Nanobody mutations against a Katanobacteria PIN domain protein

The target is a PIN domain-containing protein from Katanobacteria. Its site is mostly helical, with hydrophobic side chains alongside charged and polar ones. All structures and binding outcomes here come from computation rather than measurement.

Target sequence: MENESLLFDTSYIVSFCIVNDTNHVKAKELAEYLQTFSRKYTSNMVYAETATVLSQRLGKKEANILLDIFCQSGVVELFVDQPFHEMCKVEYSTWKNKNVSFIDMTSAILSRQEKIASIVSFDRHFIELGKKYGFKVIGI

Starting nanobody: EVKLVESGGGLVQPGGSLRLSCAASGSSSRLLFMGWYRQTPGKQRDLVADITSSGRTYYGDSVKGRFTISRDNTKNTVYLQMNSLKPEDTAVYYCYGDNSPVSAYWGQGTQVTVSS

Predicted structure:
């Protein structure tokens, strides 16, 4: 891997933003390494989940500030559009591990489609997905 | 683009106090987090404390109750009040700041030595 591309999972963003999160320190330590990647992505699905979690954990006002900062950080938001979403439904319906969320599935398939080398996440379910869809997991 | 300038390190006896300051210059943007890491030779940097622009704080377990982080957003300055210092607190202390999960800035470090 030539440290070119990275997709952010919700768990990393939430842990970075929430000071009392179990993985806050780990997220802060990773941030220096992650800034060396030349192409940084998220998705509309991850954005939706992140907005929900931050709003519930921190309140709407603080969540809005953090989301604005994230959106202005040079991270490109990939869109799960209608045709892509239908493809994800098919892959999701045949995936055997019930603990992998639909959003996790969309991130894995986006990584294959966009040839994204790594996903940063604290969720171990991405290890199994990485084996199938061809990405490394940062954070575990 | 952002430069972090530390001050306040030095030599102090066990049980003493020091106050570290770090000012950010070169940008009009408010940093999201400011904070302090420390490093002893041969070891990784450890997060000592950080503080968000809204005032939420984190402290490492070894300094909780003894150190206080604070921040003046109008001066883009973060402070670390270090009380009840122990020899184990001897380290180079680095100022840290970020304005996103993927943009981080570091100071050059200031030596704190706790010795009798």
């Amino acid at each position: 891997m030539e440290n070119e591309s990275l997709l952010f999972d919700t768990s990393y963003i939430v842990s970075f933003c929430i000071v009392n999160d179990t993985n806050h320190v780990k997220a802060k330590e990773l941030a220096e390494y992650l800034q060396t990647f030349s192409r940084k992505y998220t998705s509309n699905m991850v954005y939706a989940e992140t907005a929900t979690v931050l709003s519930q954990r921190l309140g709407k006002k603080e969540a809005n500030i953090l989301l604005d900062i994230f959106c202005q950080s040079g991270v490109v938001e990939l869109f799960v559009d209608q045709p892509f979403h239908e493809m994800c439904k098919v892959e999701y319906s045949t995936w055997k591990n019930k603990n992998v969320s639909f959003i996790d599935m969309t991130s894995a398939i986006l990584s294959r489609q966009e040839k994204i080398a790594s996903i940063v996440s604290f969720d171990r379910h991405f290890i199994e997905l990485g084996k199938k869809y061809g990405f490394k997991v940062i954070g575990i | 683009e952002v430069k972090l300038v530390e001050s306040g390190g030095g030599l102090v006896q066990p049980g003493g106090s020091l106050r570290l300051s770090c000012a950010a210059s070169g940008s009009s943007s408010r940093l999201l987090f400011m904070g302090w890491y420390r490093q002893t030779p041969g070891k990784q940097r450890d997060l000592v404390a950080d503080i968000t622009s809204s005032g939420r704080t984190y402290y490492g377990d070894s300094v909780k109750g003894r150190f206080t982080i604070s921040r003046d957003n109008t001066k883009n300055t973060v402070y670390l009040q270090m009380n009840s210092l122990k020899p184990e607190d001897t380290a180079v202390y680095y100022c840290y700041g970020d304005n996103s999960p993927v943009s981080a800035y570091w100071g050059q470090g200031t030596q704190v030595t706790v010795s009798s």

Numbering is sequential along each chain. Initially, the binder's CDR3 lies against target F8, Y12, F16 and F70, while CDR1 reaches target F16, L66 and I69. Binder D50 and D98 form salt bridges with target K28, and binder R56 forms one with target E62. Each variant is made from the incumbent, the best design so far.

1. In terms of predicted binding, T52N leaves the binder on par with the incumbent. In CDR2, threonine only grazes target V19, whereas asparagine hydrogen-bonds to target E62. Binder S54 loses its own hydrogen bond to that glutamate, so the new bond may simply replace an old one. T52 stays.

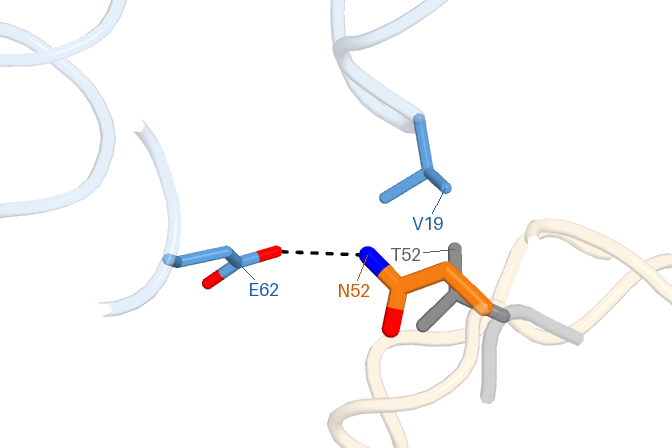
T52N beside target V19 and E62, with the old side chain gray, the new one orange and target residues blue. Throughout, dashed lines are the polar contacts of just the one model drawn; some don't hold up in repeat predictions, and the text doesn't count them.

2. Given R56N and S100T, the binder is expected to bind worse. In CDR2, R56 lies along target V19 and L58 and pairs with E62, while S100 in CDR3 meets target S73. The variant cannot be placed reliably, so its contacts are unknown. Losing arginine's reach may matter, but the mutations are not tested separately. Neither is kept.

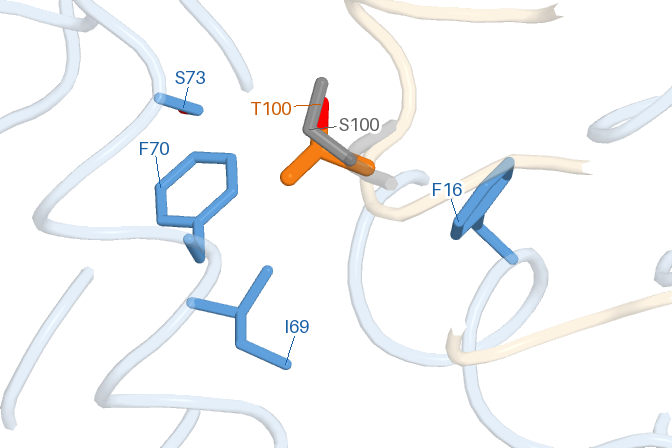
S100T with target F16, I69, F70 and S73.

3. V102F appears to improve predicted binding. Valine at this CDR3 position contacts target F8 and K40. Phenylalanine keeps both and adds target L34, S73 and V75, plus a main-chain hydrogen bond with Q35. The ring probably fills a largely hydrophobic space that valine leaves partly empty. This variant becomes the incumbent.

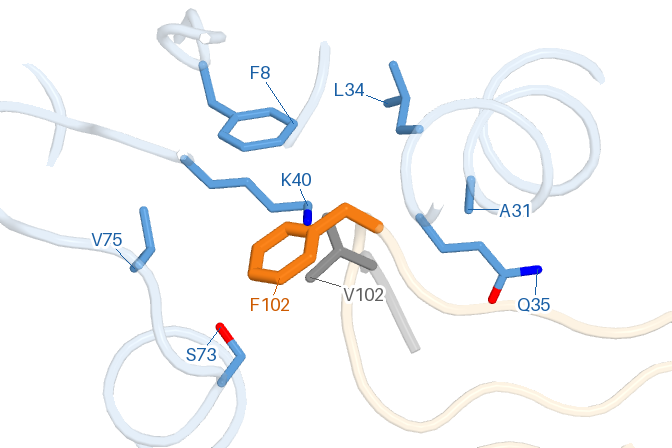
V102F among target F8, L34, Q35, K40, S73 and V75.

4. For binding, P101F is predicted to make the design inferior to the incumbent. This CDR3 proline rests against target Y12, F16 and F70. Phenylalanine retains the backbone hydrogen bond to Y12 but trades packing there for target I13, C17 and L66. Proline's compact, rigid shape may matter more than added reach, and P101 stays.

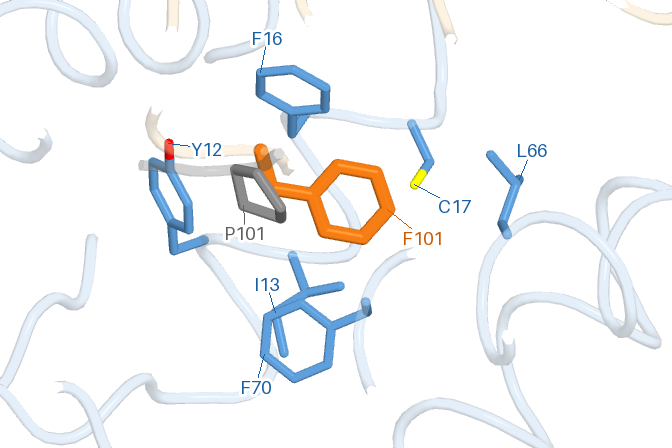
P101F among target Y12, I13, F16, C17, L66 and F70.

5. With L32D, D50E and Y96H, the binder is expected to bind about as before. Binder position 32 in CDR1 still meets target I69, and position 96 in CDR3 still meets target K28. In CDR2, the longer E50 turns glancing contacts into a hydrogen bond to target H24 and a salt bridge with K28. Binder P101 and F102 lose some contacts, possibly offsetting that gain. The incumbent stands.

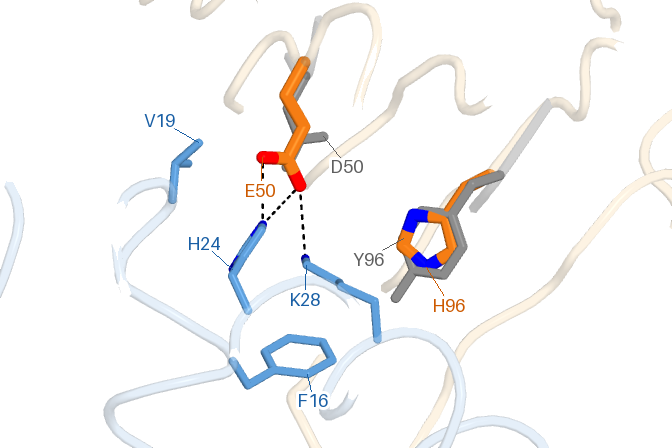
D50E and Y96H near target F16, V19, H24 and K28.

6. D98Y appears to impair modelled binding severely. In CDR3, aspartate touches target F16 and pairs with the charge of K28. Tyrosine contacts both and target A31, but replaces the salt bridge with a hydrogen bond to the lysine's backbone. The ring is plausibly too bulky here, and it deprives the lysine's amino group of a partner. It is dropped.

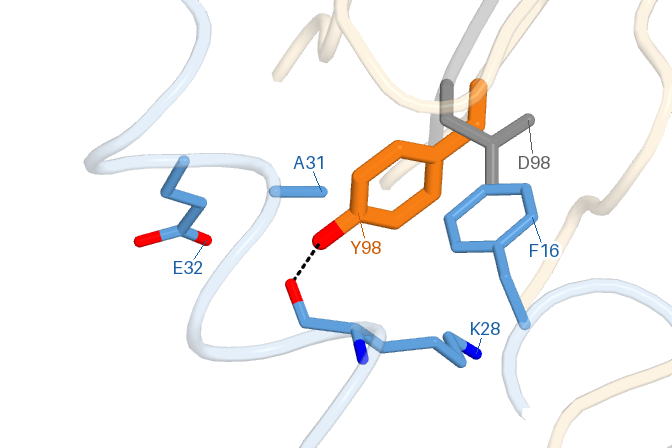
D98Y with target F16, K28, A31 and E32.

7. In predicted binding, D98N makes the binder superior to the incumbent. Asparagine keeps the contact with target F16 and hydrogen-bonds to K28 in place of the salt bridge. CDR1 also gains contacts with target F16, C17 and L66. A neutral partner of similar size may suffice because binder D50 can answer the lysine's charge. D98N is carried forward.

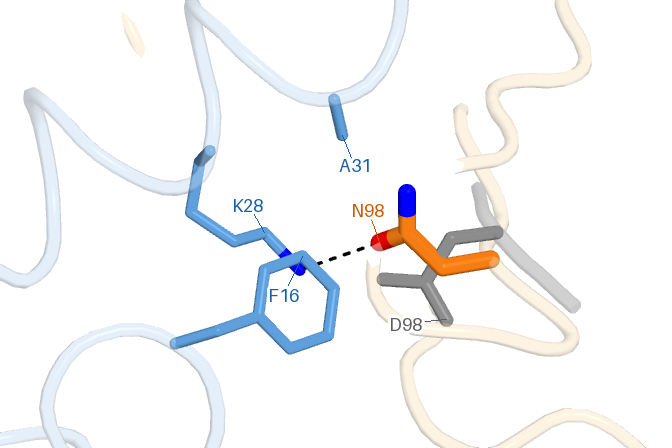
D98N with target F16, K28 and A31.

8. If this incumbent is given P101F, it is predicted to bind far worse. The ring reaches target I13, C17 and I69, but the residue's backbone hydrogen bond moves from target Y12 to S73. Binder A104 also loses its bond to target Q35, suggesting that the bulk displaces CDR3. Proline is retained.

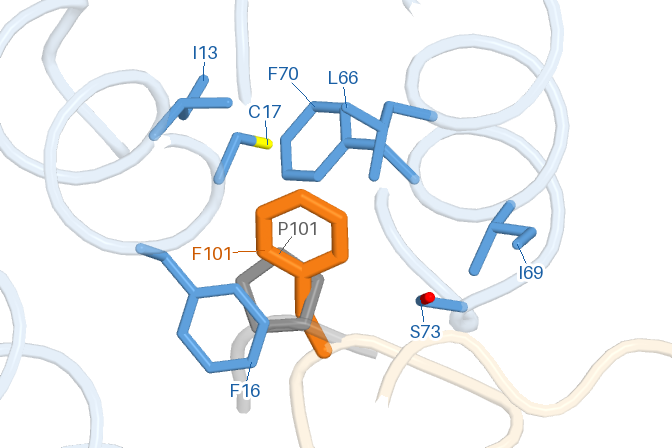
P101F among target I13, F16, C17, I69, F70 and S73.

9. N98A appears to weaken computed binding. Alanine still touches target F16 but cannot hydrogen-bond to K28, and binder F33 loses its packing against target C17, V19 and H24. Small size alone seems insufficient at position 98, where a polar group for the lysine probably counts too. N98 stays.

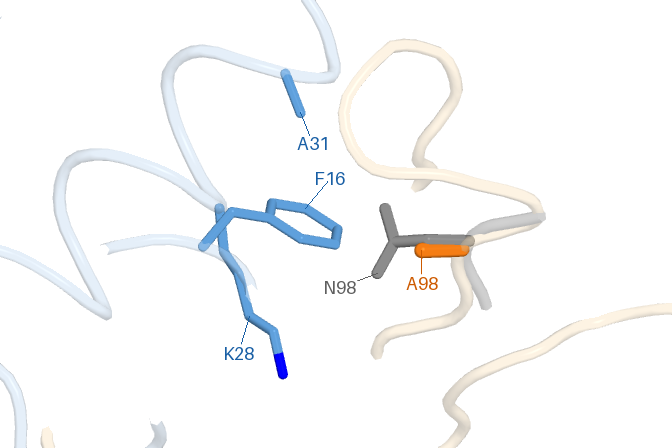
N98A with target F16, K28 and A31.

10. S103H leaves the binder inferior to the incumbent in predicted binding. At this CDR3 position, serine and histidine alike only brush target A31 and Q35, while binder F33 gains a contact with target K28. The contacts do not explain the decline, and the mutation is dropped.

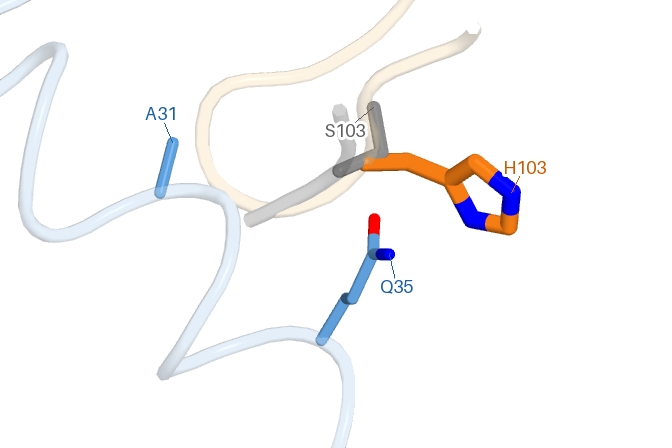
S103H beside target A31 and Q35.

11. Given D50Q, the binder is expected to bind far worse. In this incumbent, aspartate hydrogen-bonds to target H24 and forms a salt bridge with K28. Glutamine offers only a hydrogen bond to K28. With binder position 98 already neutral, the lysine loses its remaining acidic partner, a likely cause of the drop. D50 stays.

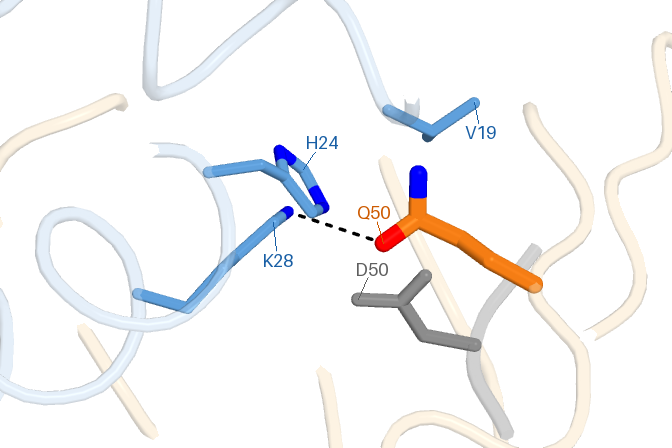
D50Q near target V19, H24 and K28.

12. P101Q appears to impair predicted binding greatly. Glutamine leaves proline's place by target Y12, F16 and F70 and lies against S73 and G74 instead. The neighbouring binder F102 loses target L34, K40 and S73. A flexible, polar residue seems ill suited both to the aromatic patch and to holding the loop in shape. It is not kept.

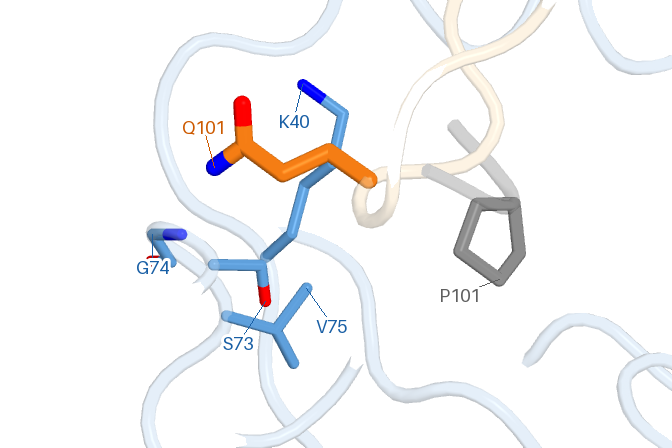
P101Q near target K40, S73, G74 and V75, with the old binder overlaid on the new pose.

13. Together, R56Y, S100N and P101F make predicted binding far inferior to the incumbent's. Y56 gives up arginine's salt bridge with target E62 and only skims L58. N100 settles against target S73, and F101 again reaches target I13, C17 and I69. P101F is the main suspect, since alone it causes a large decline in the same incumbent. The set is discarded.

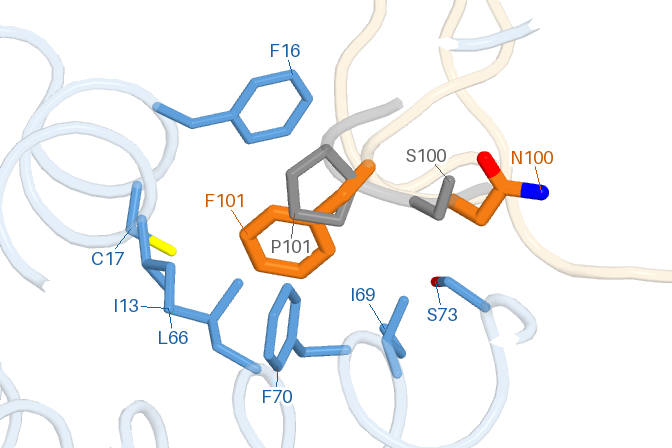
P101F and S100N among target I13, F16, C17, I69, F70 and S73.

14. With T57I and S100N, the binder is expected to bind better. Position 57 in CDR2 stays at the fringe of target V19, while asparagine at 100 makes fuller contact with target S73 than serine does. Binder F102 gains target Y12 but loses L34, and binder P101 loses target F70. Asparagine's extra length may help, though neither mutation is isolated. Both are carried forward.

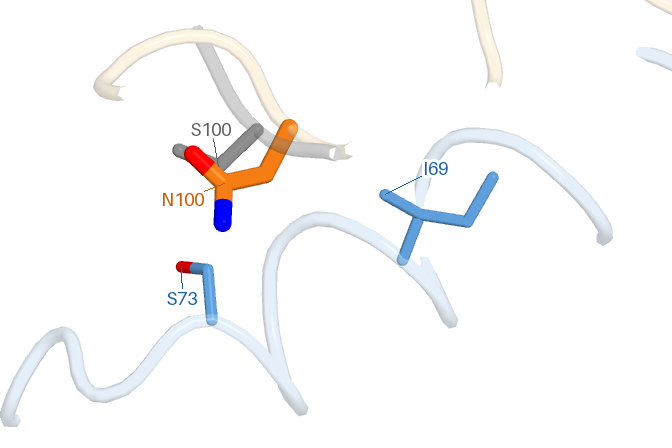
S100N beside target I69 and S73.

15. R30T, R56Y and N99L together appear to improve predicted binding. Tyrosine lies against target V19, L58 and E62, without arginine's salt bridge or its hydrogen bond to the L58 backbone. Covering this surface may therefore matter more than charge. Binder position 30 in CDR1 has no lasting target contact, and position 99 in CDR3 only grazes target I69, before and after. The contacts do not reveal which mutation helps. All three are kept.

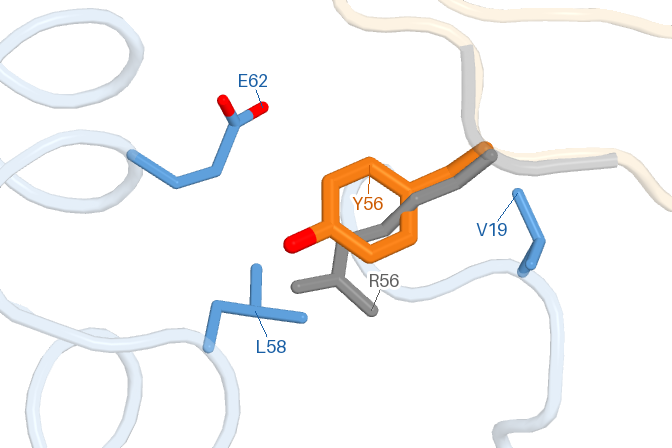
R56Y with target V19, L58 and E62.

16. In modelled binding, L99P puts the binder level with the incumbent. Proline, like leucine, makes only marginal contact with target I69, which suggests that this side chain contributes little directly. L99 stays.

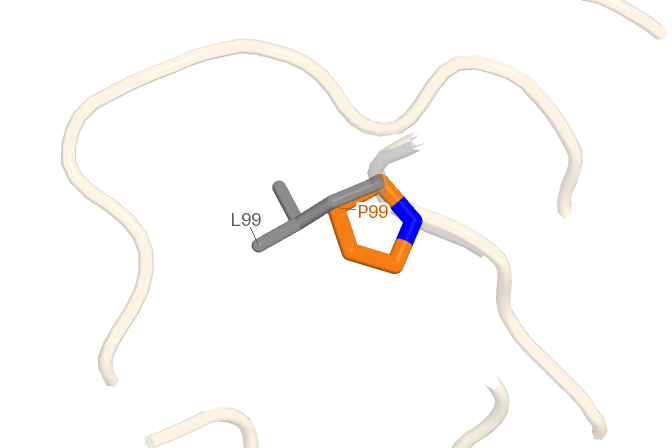
L99P, with no target residue close enough to be drawn.

The best design overall is variant 15, which carries R30T, R56Y, T57I, D98N, N99L, S100N and V102F. Its interface is modelled confidently, and it is predicted to bind far better than the start.

Final sequence: EVKLVESGGGLVQPGGSLRLSCAASGSSSTLLFMGWYRQTPGKQRDLVADITSSGYIYYGDSVKGRFTISRDNTKNTVYLQMNSLKPEDTAVYYCYGNLNPFSAYWGQGTQVTVSS

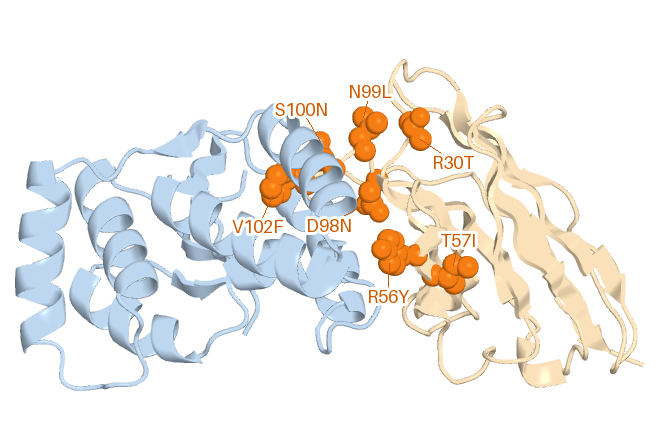
The final complex, with the target pale blue, the binder pale orange and side chains that differ from the start as orange spheres.

The predictions favor a binder whose CDR3 fits the target's aromatic surface, with a compact proline at 101 against target Y12 and F16, and a phenylalanine at 102 reaching target F8, K40, F70 and V75. Around target K28, they favor an acid at binder 50, which also engages target H24, and a small, neutral amide at binder 98.

Binder L32 and F33 supply further hydrophobic contact in the final model. Binder 56 seems to suit a large side chain spanning target V19, L58 and E62, and binder 100 accepts asparagine, though both readings rest on combined mutations. The predictions argue against phenylalanine or glutamine at binder 101, tyrosine or alanine at 98, histidine at 103, and neutral glutamine at 50 once 98 is uncharged.